The target is a BFN domain-containing protein from a Candidatus Rokubacteria bacterium, possibly just one domain of it: MDAPVSSKAAPAKMVHFLADLLTELRVPGTLVAVEVEDASYRVTLALAERGLAVYPLSAWDVSRSLRGDPAAREALGRTLARLVAGTAG

The starting binder is an antibody Fv with a heavy and a light chain: VH: QVQLQQSGAEVMKPGASVKISCKGTGYTFTNYNIEWVKQRPGHGLERIGEIFPTYGIANYNEKFRGKATFTADKSSKTAYMQLSSLTSEDSAVYYCARVNRPITGMDYWGQGTSVTVSS VL: DVLMTQTPLSLPVSLGDQASISCRSSQSFVSSSGKAYVEWYLQKPGQSPKLLIYKASNRASGVPDRFSGSGSGTDFTLKISRVEAEDLGVYYCFQYYNGKGTFGGGTKLEIK

Computed backbone of the complex, before any changes:
């Protein structure tokens, strides 16, 4: 678990969006929490081998993706897939 | 030509463990998740969970955490499920299935492996 | 936990009839693009399940066009426009979201 950080729970719409993305990518894991910290989101996934893992995502990219920017959505999806795949190895 | 070939039927005693194999041929094995599904006689289908073979990352239905363990061997193109501490509730047919990522559906299934736990 | 409730449990038909199978989710899951992550499977007697429909309404490869899926939110339907003998068996809906997947209880399509 990361060191304690002052952060707020992300809006439900954002949590739903990220869960959708993980579902479509078939990333093996369950989205547990999304927290806002300055210019980033901290995304917590439950993974079988590691329990909870936290991944930072750019708030700018997440916001653009939510508003429908195709390039931002694709980049965010690739970032999530790389982060989960890289931490397994 | 995609094929998932499962290991043969098993008859087990309560408290034992069993390991079921699922060999994928006719496609790039490491590119697809493998789902595991349980079907008890007189019951429907029940998802156990999935594994991504490239990295061995697994995700389990909470009901099966501690009961089922997934592994994969990339060189032999084989996924495995181990069931531990067997009880009569584990008597079922177990399927593996390939997840097609673009459609997110289980597009090819193994033939099933029957596990019978007898007292 | 998400529950997937299928109705009817058993659906007796004559060959050539239209058949309709309902699946209701205890929670609504709609993608940011409006897609629902619901699938339909057919398990014929003595066989493994076979994918028919994915993302609520898309036919899988090789599935005849007499099969159609529809629905959104919590309510989903599989229709068979003209039932043939090869269509008999048990139909399952399935929903996958955020690493969690749940089958419906099944609907047996059988001859009257």
């Amino acid at each position: 678990m990361d060191a304690p950080v002052s952060s707020k729970a992300a809006p439900a719409k954002m949590v739903h969006f990220l869960a959708d993305l993980l579902t479509e990518l078939r990333v093996p894991g369950t989205l547990v929490a999304v927290e806002v910290e300055d210019a980033s989101y901290r995304v917590t996934l439950a993974l079988a081998e590691r329990g909870l893992a936290v991944y930072p995502l750019s708030a700018w990219d997440v916001s653009r993706s939510l508003r429908g920017d195709p390039a931002a959505r694709e980049a965010l999806g690739r970032t999530l897939a790389r982060l989960v795949a890289g931490t397994a190895g | 030509q995609v094929q998932l070939q499962q290991s043969g039927a098993e008859v087990m005693k309560p408290g034992a463990s069993v390991k079921i194999s699922c060999k994928g041929t006719g496609y790039t094995f490491t590119n697809y998740n493998i789902e595991w599904v349980k079907q008890r006689p007189g019951h429907g289908l029940e998802r156990i969970g999935e594994i991504f073979p490239t990295y061995g990352i697994a995700n389990y239905n909470e009901k099966f955490r501690g009961k089922a363990t997934f592994t994969a061997d990339k060189s032999s193109k084989t996924a495995y499920m181990q069931l531990s501490s067997l009880t009569s509730e584990d008597s079922a047919v177990y399927y593996c299935a390939r997840v097609n990522r673009p459609i997110t559906g289980m597009d090819y299934w193994g033939q099933g492996t029957s596990v019978t736990v007898s007292s | 936990d998400v529950l997937m409730t299928q109705t009817p449990l058993s659906l007796p038909v004559s060959l050539g009839d239209q058949a309709s199978i309902s699946c209701r989710s205890s929670q609504s899951f709609v993608s940011s693009s409006g897609k629902a992550y619901v699938e339909w499977y057919l398990q014929k007697p003595g066989q493994s399940p076979k994918l028919l429909i994915y993302k609520a309404s898309n036919r899988a490869s090789g599935v005849p066009d007499r099969f159609s899926g529809s629905g959104s939110g919590t309510d989903f339907t599989l229709k068979i426009s003209r039932v043939e003998a090869e269509d008999l068996g048990v139909y399952y809906c399935f929903q996958y979201y955020n690493g969690k997947g749940t089958f419906g209880g099944g609907t047996k399509l059988e001859i009257k």

Residues are numbered sequentially along each chain, without an antibody numbering scheme. All structures and outcomes here are computed predictions, and nothing has been measured.

The site covers a target helix carrying D20, T23 and E24, the following loop with R26 and P28, and nearby stretches around T30, A48 and A85. At the start, the light chain lies along that helix, heavy E35 and E50 form salt bridges with target R26, and heavy CDR-H2 rests against target P28 and A85.

## Step 1: light 31 and 96

Is light S31R/Y96L predicted to be better, worse or a tie? Far worse. Light S31 only grazes target D20, while light Y96 lies against target T23 and R26. After the swaps, the variant has no reliable placement on the target. Leucine may be a poor substitute for the broad ring, or arginine may crowd the helix, but the pair cannot be separated.

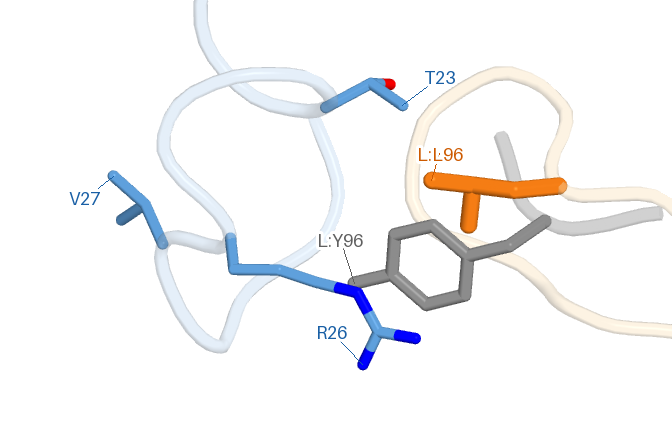
Light Y96L near target T23, R26 and V27, with the variant laid onto the earlier pose, the old side chain gray, the new one orange and target residues blue. Here and below, any dashes link polar atoms that lie close in one sampled model; only those that persist from model to model count as bonds in the text.

## Step 2: light 31 and 97

Would light S31G/Y97W be expected to raise or lower binding? Raise it, most likely. Light Y97 packs against target A19, D20 and T23 and hydrogen-bonds to D20. Tryptophan gives up that bond but extends the packing to H16, while light Y37 gains a bond to D20. Light G31 only brushes the helix. Wider coverage by the larger ring is a plausible cause, though the glycine may contribute. Both swaps enter the running best.

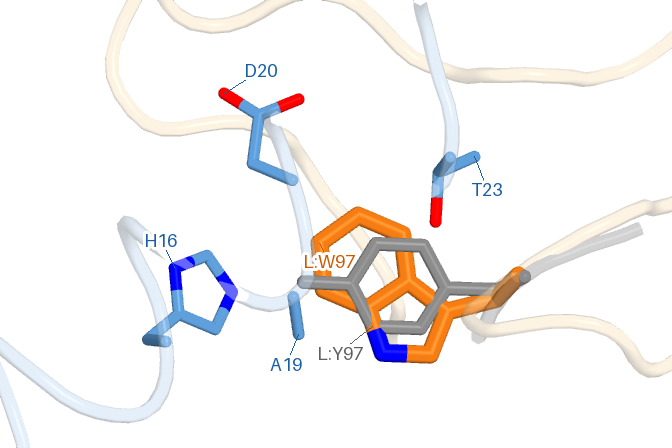
Light Y97W with target H16, A19, D20 and T23.

## Step 3: light 33 and 98

Does light S33K/N98G still hold onto the target as well? No, its predicted hold is far weaker. Light S33 hardly meets target D20, but light N98 packs against target A19, T30 and L31, bonds through its backbone to T23 and T30, and bonds to the backbone of L31. The variant finds no dependable pose. Glycine removes the side chain and may loosen the loop, though the lysine could share the blame.

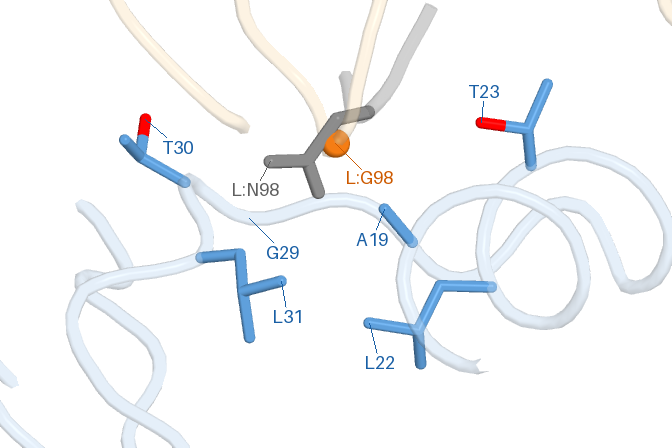
Light N98G with target A19, L22, T23, G29, T30 and L31.

## Step 4: heavy 99 and 101

Is heavy V99Y/R101K a stronger binder? No, it is predicted to bind about as well. Heavy V99 rests against target R26, whereas tyrosine packs against and hydrogen-bonds to both E24 and R26. Heavy 101 touches target L25 with either side chain. The pose shifts, adding a salt bridge from heavy R65 to target E49 but losing heavy N33's bond to target R26 and packing at target A48 and A85. Gains and losses appear to cancel, and the running best stays.

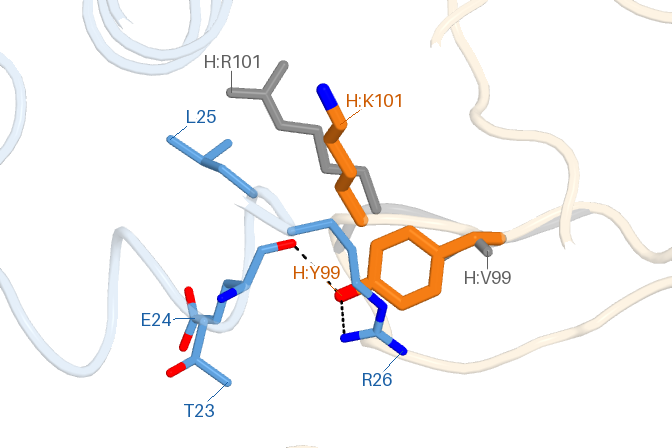
Heavy V99Y/R101K near target T23, E24, L25 and R26, with the old binder laid onto the new pose.

## Step 5: light 97

Where does the prediction put light W97S: better, worse or level? Far worse. Light W97 spans target H16, A19, D20 and T23, and with serine no convincing complex forms. This lone swap suggests that the helix face needs a large ring, which a small polar group cannot replace.

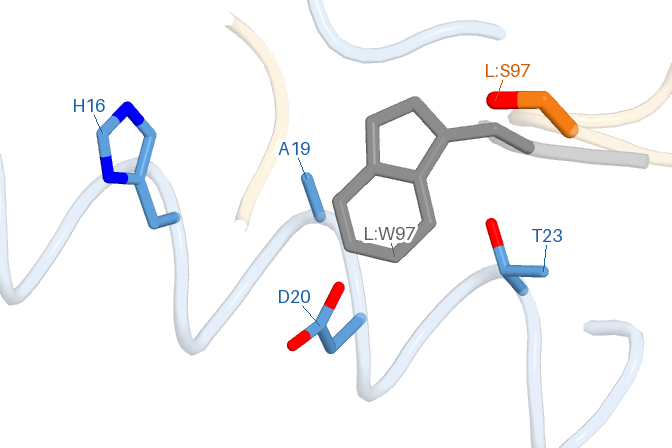
Light W97S with target H16, A19, D20 and T23.

## Step 6: heavy 104

Should heavy T104S raise or lower predicted binding? Neither; it likely stays about the same. Heavy T104 packs against target E24 and bonds through its backbone to R26. Serine keeps no lasting contact, but heavy P102 and I103 now meet target E24, with I103 adding a bond between backbones. The neighbors seem to compensate. The running best keeps threonine.

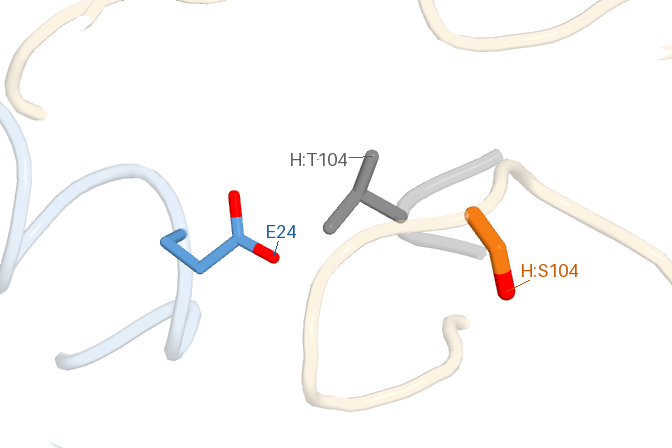
Heavy T104S with target E24.

## Step 7: light 98

Does light N98D keep as good a grip in the model? No, a far poorer one. The asparagine's contacts with target A19, T23, T30 and L31 give way to an uncertain pose. Aspartate is nearly the same size, but it is charged and its side chain cannot donate a hydrogen bond. The bond to the backbone of target L31 probably needs that donor, and enclosing a charge here may add to the cost.

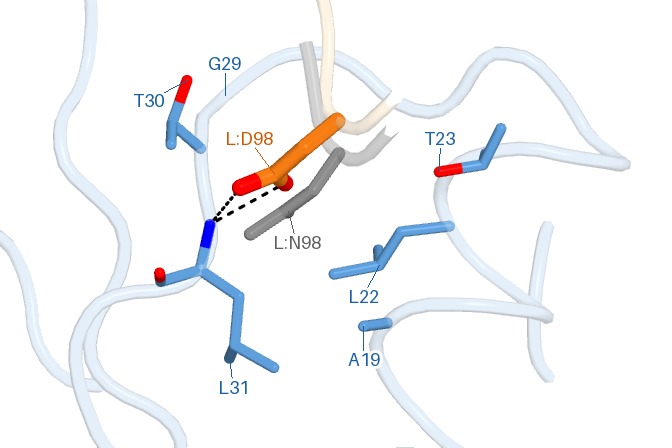
Light N98D with target A19, L22, T23, G29, T30 and L31.

## Step 8: heavy 58

Is heavy A58F predicted to bind more strongly? Yes. Heavy A58 scarcely reaches target A48 and E49, while phenylalanine packs against both. The ring appears to bridge a gap beside this target loop, and the swap joins the running best.

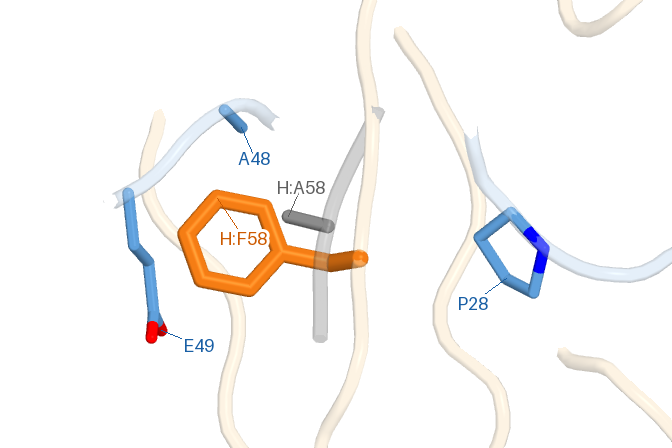
Heavy A58F with target P28, A48 and E49.

## Step 9: heavy 58

Better, worse or a tie: what is predicted for heavy F58L? Far worse. Where the ring packs against target A48 and E49, leucine only skims them and P28. Heavy I57 also loses touch with target A85. Hydrophobicity alone seems insufficient, since neither alanine nor leucine supplies the ring's reach and flat face.

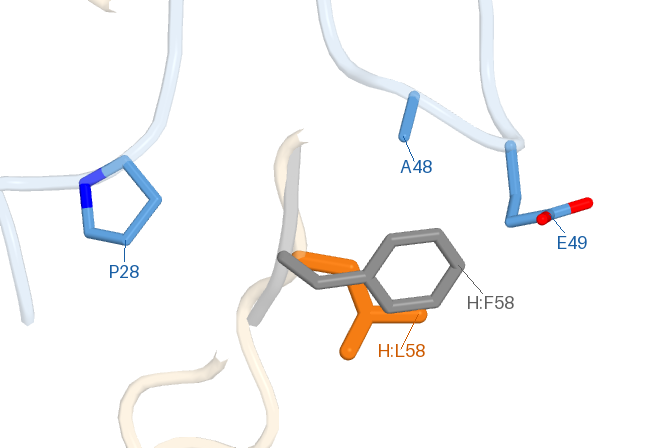
Heavy F58L with target P28, A48 and E49.

## Step 10: heavy 58 and light 98

Would heavy F58Y with light N98R push expected binding up or down? Far down. Heavy F58 packs against target A48 and E49, and light N98 engages target T23, T30 and L31, but the variant has no trustworthy pose. Given step 7, the long, charged arginine is the likelier cause. The tyrosine cannot be judged separately.

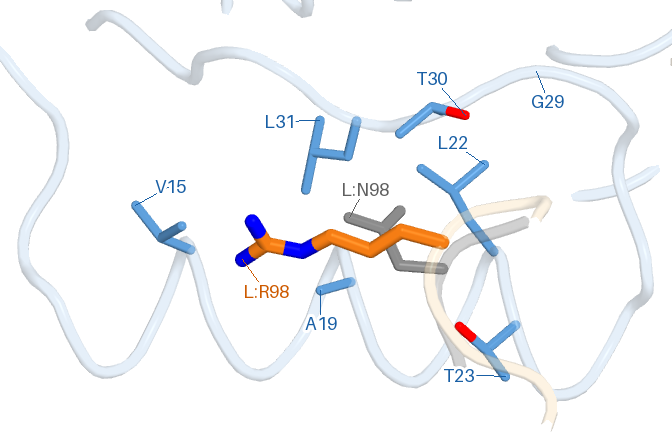
Light N98R with target V15, A19, L22, T23, G29, T30 and L31.

## Step 11: heavy 52

Does heavy F52W hold the target as well as before? Yes, and it is predicted to hold even better. Heavy F52 packs only against target P28, while tryptophan also covers V27 and A81. Heavy R101 gains a bond to the backbone of target L25. The double ring seems to suit the nonpolar patch between loop and helix, and it is carried forward.

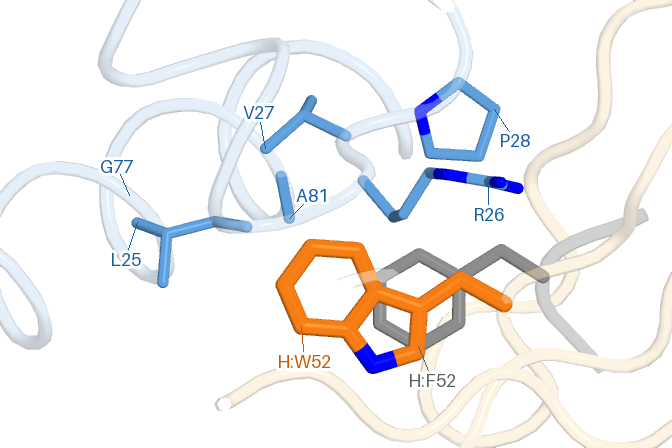
Heavy F52W with target L25, R26, V27, P28, G77 and A81.

## Step 12: heavy 52

Is heavy W52V a stronger binder in the model? No, a weaker one. Valine keeps target P28 but lets go of V27 and A81. Bonds from heavy Y60 and R101 to the backbone of target A48 and L25, respectively, also disappear. Like phenylalanine, valine is apparently too small to span the patch.

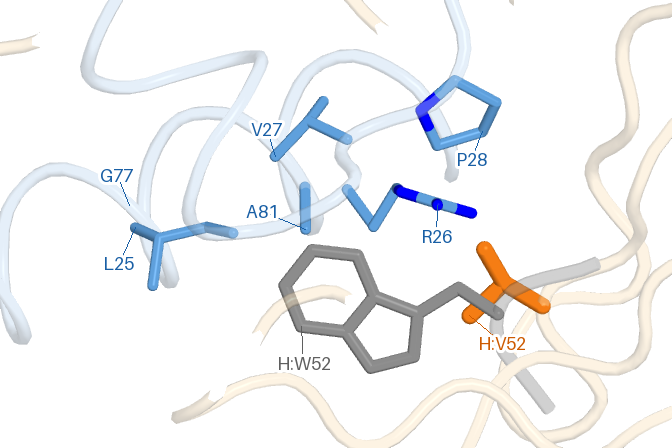
Heavy W52V with target L25, R26, V27, P28, G77 and A81.

## Step 13: heavy 101

Is heavy R101K predicted to win, lose or tie? It roughly ties. Heavy R101 packs against target L25 and bonds to its backbone, whereas lysine leans on R26. Either long, positive side chain seems acceptable, consistent with step 4. The running best keeps arginine.

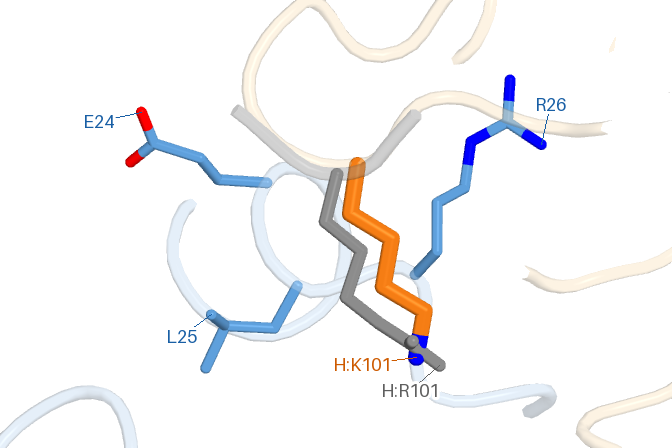
Heavy R101K with target E24, L25 and R26.

## Step 14: heavy 31 and light 30

Is heavy N31D with light V30Y expected to raise binding or lower it? Raise it, most likely. Heavy 31 has no persistent target contact before or after. Light V30 bonds through its backbone to target H16, which the tyrosine merely brushes. Elsewhere, heavy Y55 gains a bond to target R78, while heavy F58 loses its packing and heavy Y60 its bond at target A48, and light Y37 stops packing against target D20. These contacts do not explain the gain, and neither swap can claim it alone. Both enter the running best.

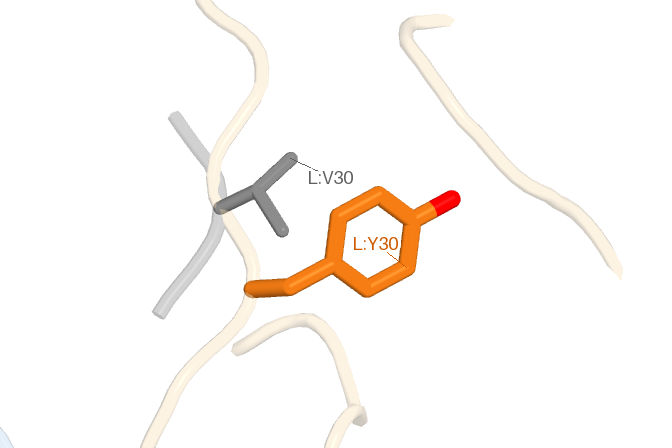
Light V30Y, with no target residue close enough to be drawn.

## Step 15: heavy 57 and 58

Does heavy I57Y/F58V hold on as well as the running best? No, it is predicted to hold far less well. Heavy I57 packs against target P28, A81, V84 and A85. Tyrosine drops A81 but adds R50, A88 and bonds to the backbone of V84 and A85. Heavy V58 only grazes target E49, where the ring had packed. Heavy W52 and Y55 both lose target R78, and Y55 slides from A81 to A85. Losing the ring at heavy 58 echoes step 9, though the bulkier tyrosine may also displace its neighbors.

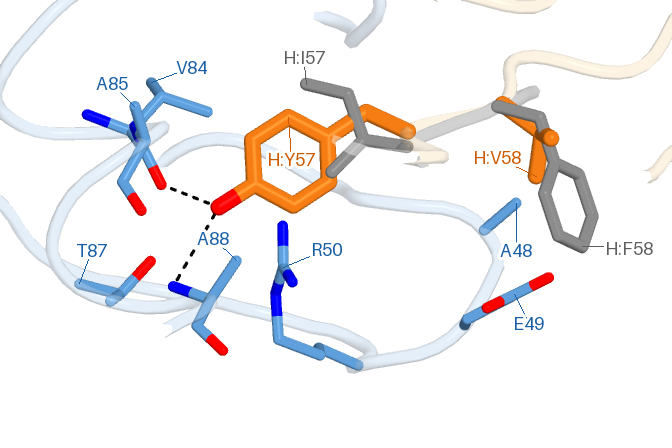
Heavy I57Y/F58V near target A48, E49, R50, V84, A85, T87 and A88, with the old binder laid onto the new pose.

## Step 16: light 39 and 55

Is light E39G/K55E a stronger binder? No, it is predicted to be weaker. Light E39 is barely in reach of target R26, and light K55 forms a salt bridge with target E24. Neither replacement keeps a steady contact. Light Y37 moves its bond from target D20 to E24, light W97 loses D20, and heavy Y55 loses target R78. Turning an attractive charge into a repelling one near target E24 is a likely cause, but the glycine may matter too.

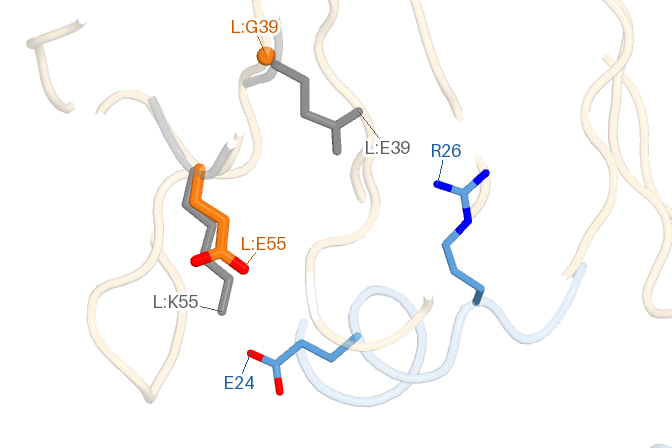
Light E39G/K55E with target E24 and R26.

## What this target wants

The best design overall comes from step 14 and carries heavy N31D/F52W/A58F and light V30Y/S31G/Y97W. It is predicted to bind far better than the start, with a confidently modeled interface: VH: QVQLQQSGAEVMKPGASVKISCKGTGYTFTDYNIEWVKQRPGHGLERIGEIWPTYGIFNYNEKFRGKATFTADKSSKTAYMQLSSLTSEDSAVYYCARVNRPITGMDYWGQGTSVTVSS VL: DVLMTQTPLSLPVSLGDQASISCRSSQSFYGSSGKAYVEWYLQKPGQSPKLLIYKASNRASGVPDRFSGSGSGTDFTLKISRVEAEDLGVYYCFQYWNGKGTFGGGTKLEIK

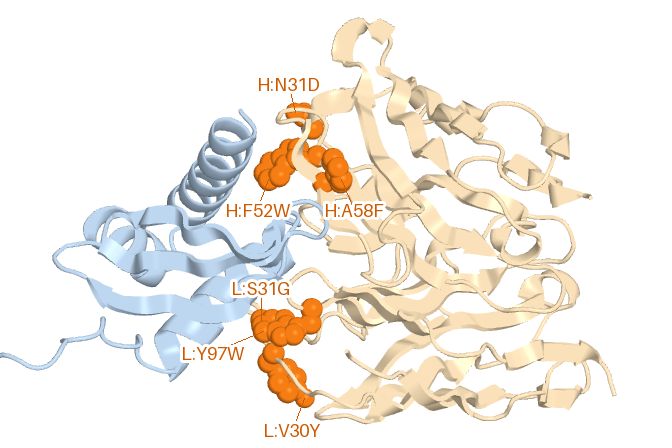
The whole final complex, with the target pale blue, the binder pale orange and the side chains that differ from the start as orange spheres.

The predictions favor large aromatic side chains at three positions: tryptophan at light 97 along the target helix from H16 to T23, tryptophan at heavy 52 over target V27, P28 and A81, and phenylalanine at heavy 58 beside target E49. They also favor asparagine at light 98, a neutral hydrogen-bond donor facing the backbone of target L31.

Around these, the modeled interface keeps acidic heavy E35 and E50 on target R26, although neither is tested. Light Y96 on target T23 and R26, light K55 opposite target E24, and heavy I57 on the helix around target A85 also look worth keeping, with the caveat that each changes only in paired swaps. Heavy 101 and 104 tolerate conservative changes.

The predictions argue against shrinking the three rings, putting a charge at light 98, or trusting extra hydrogen bonds that come at the expense of existing packing.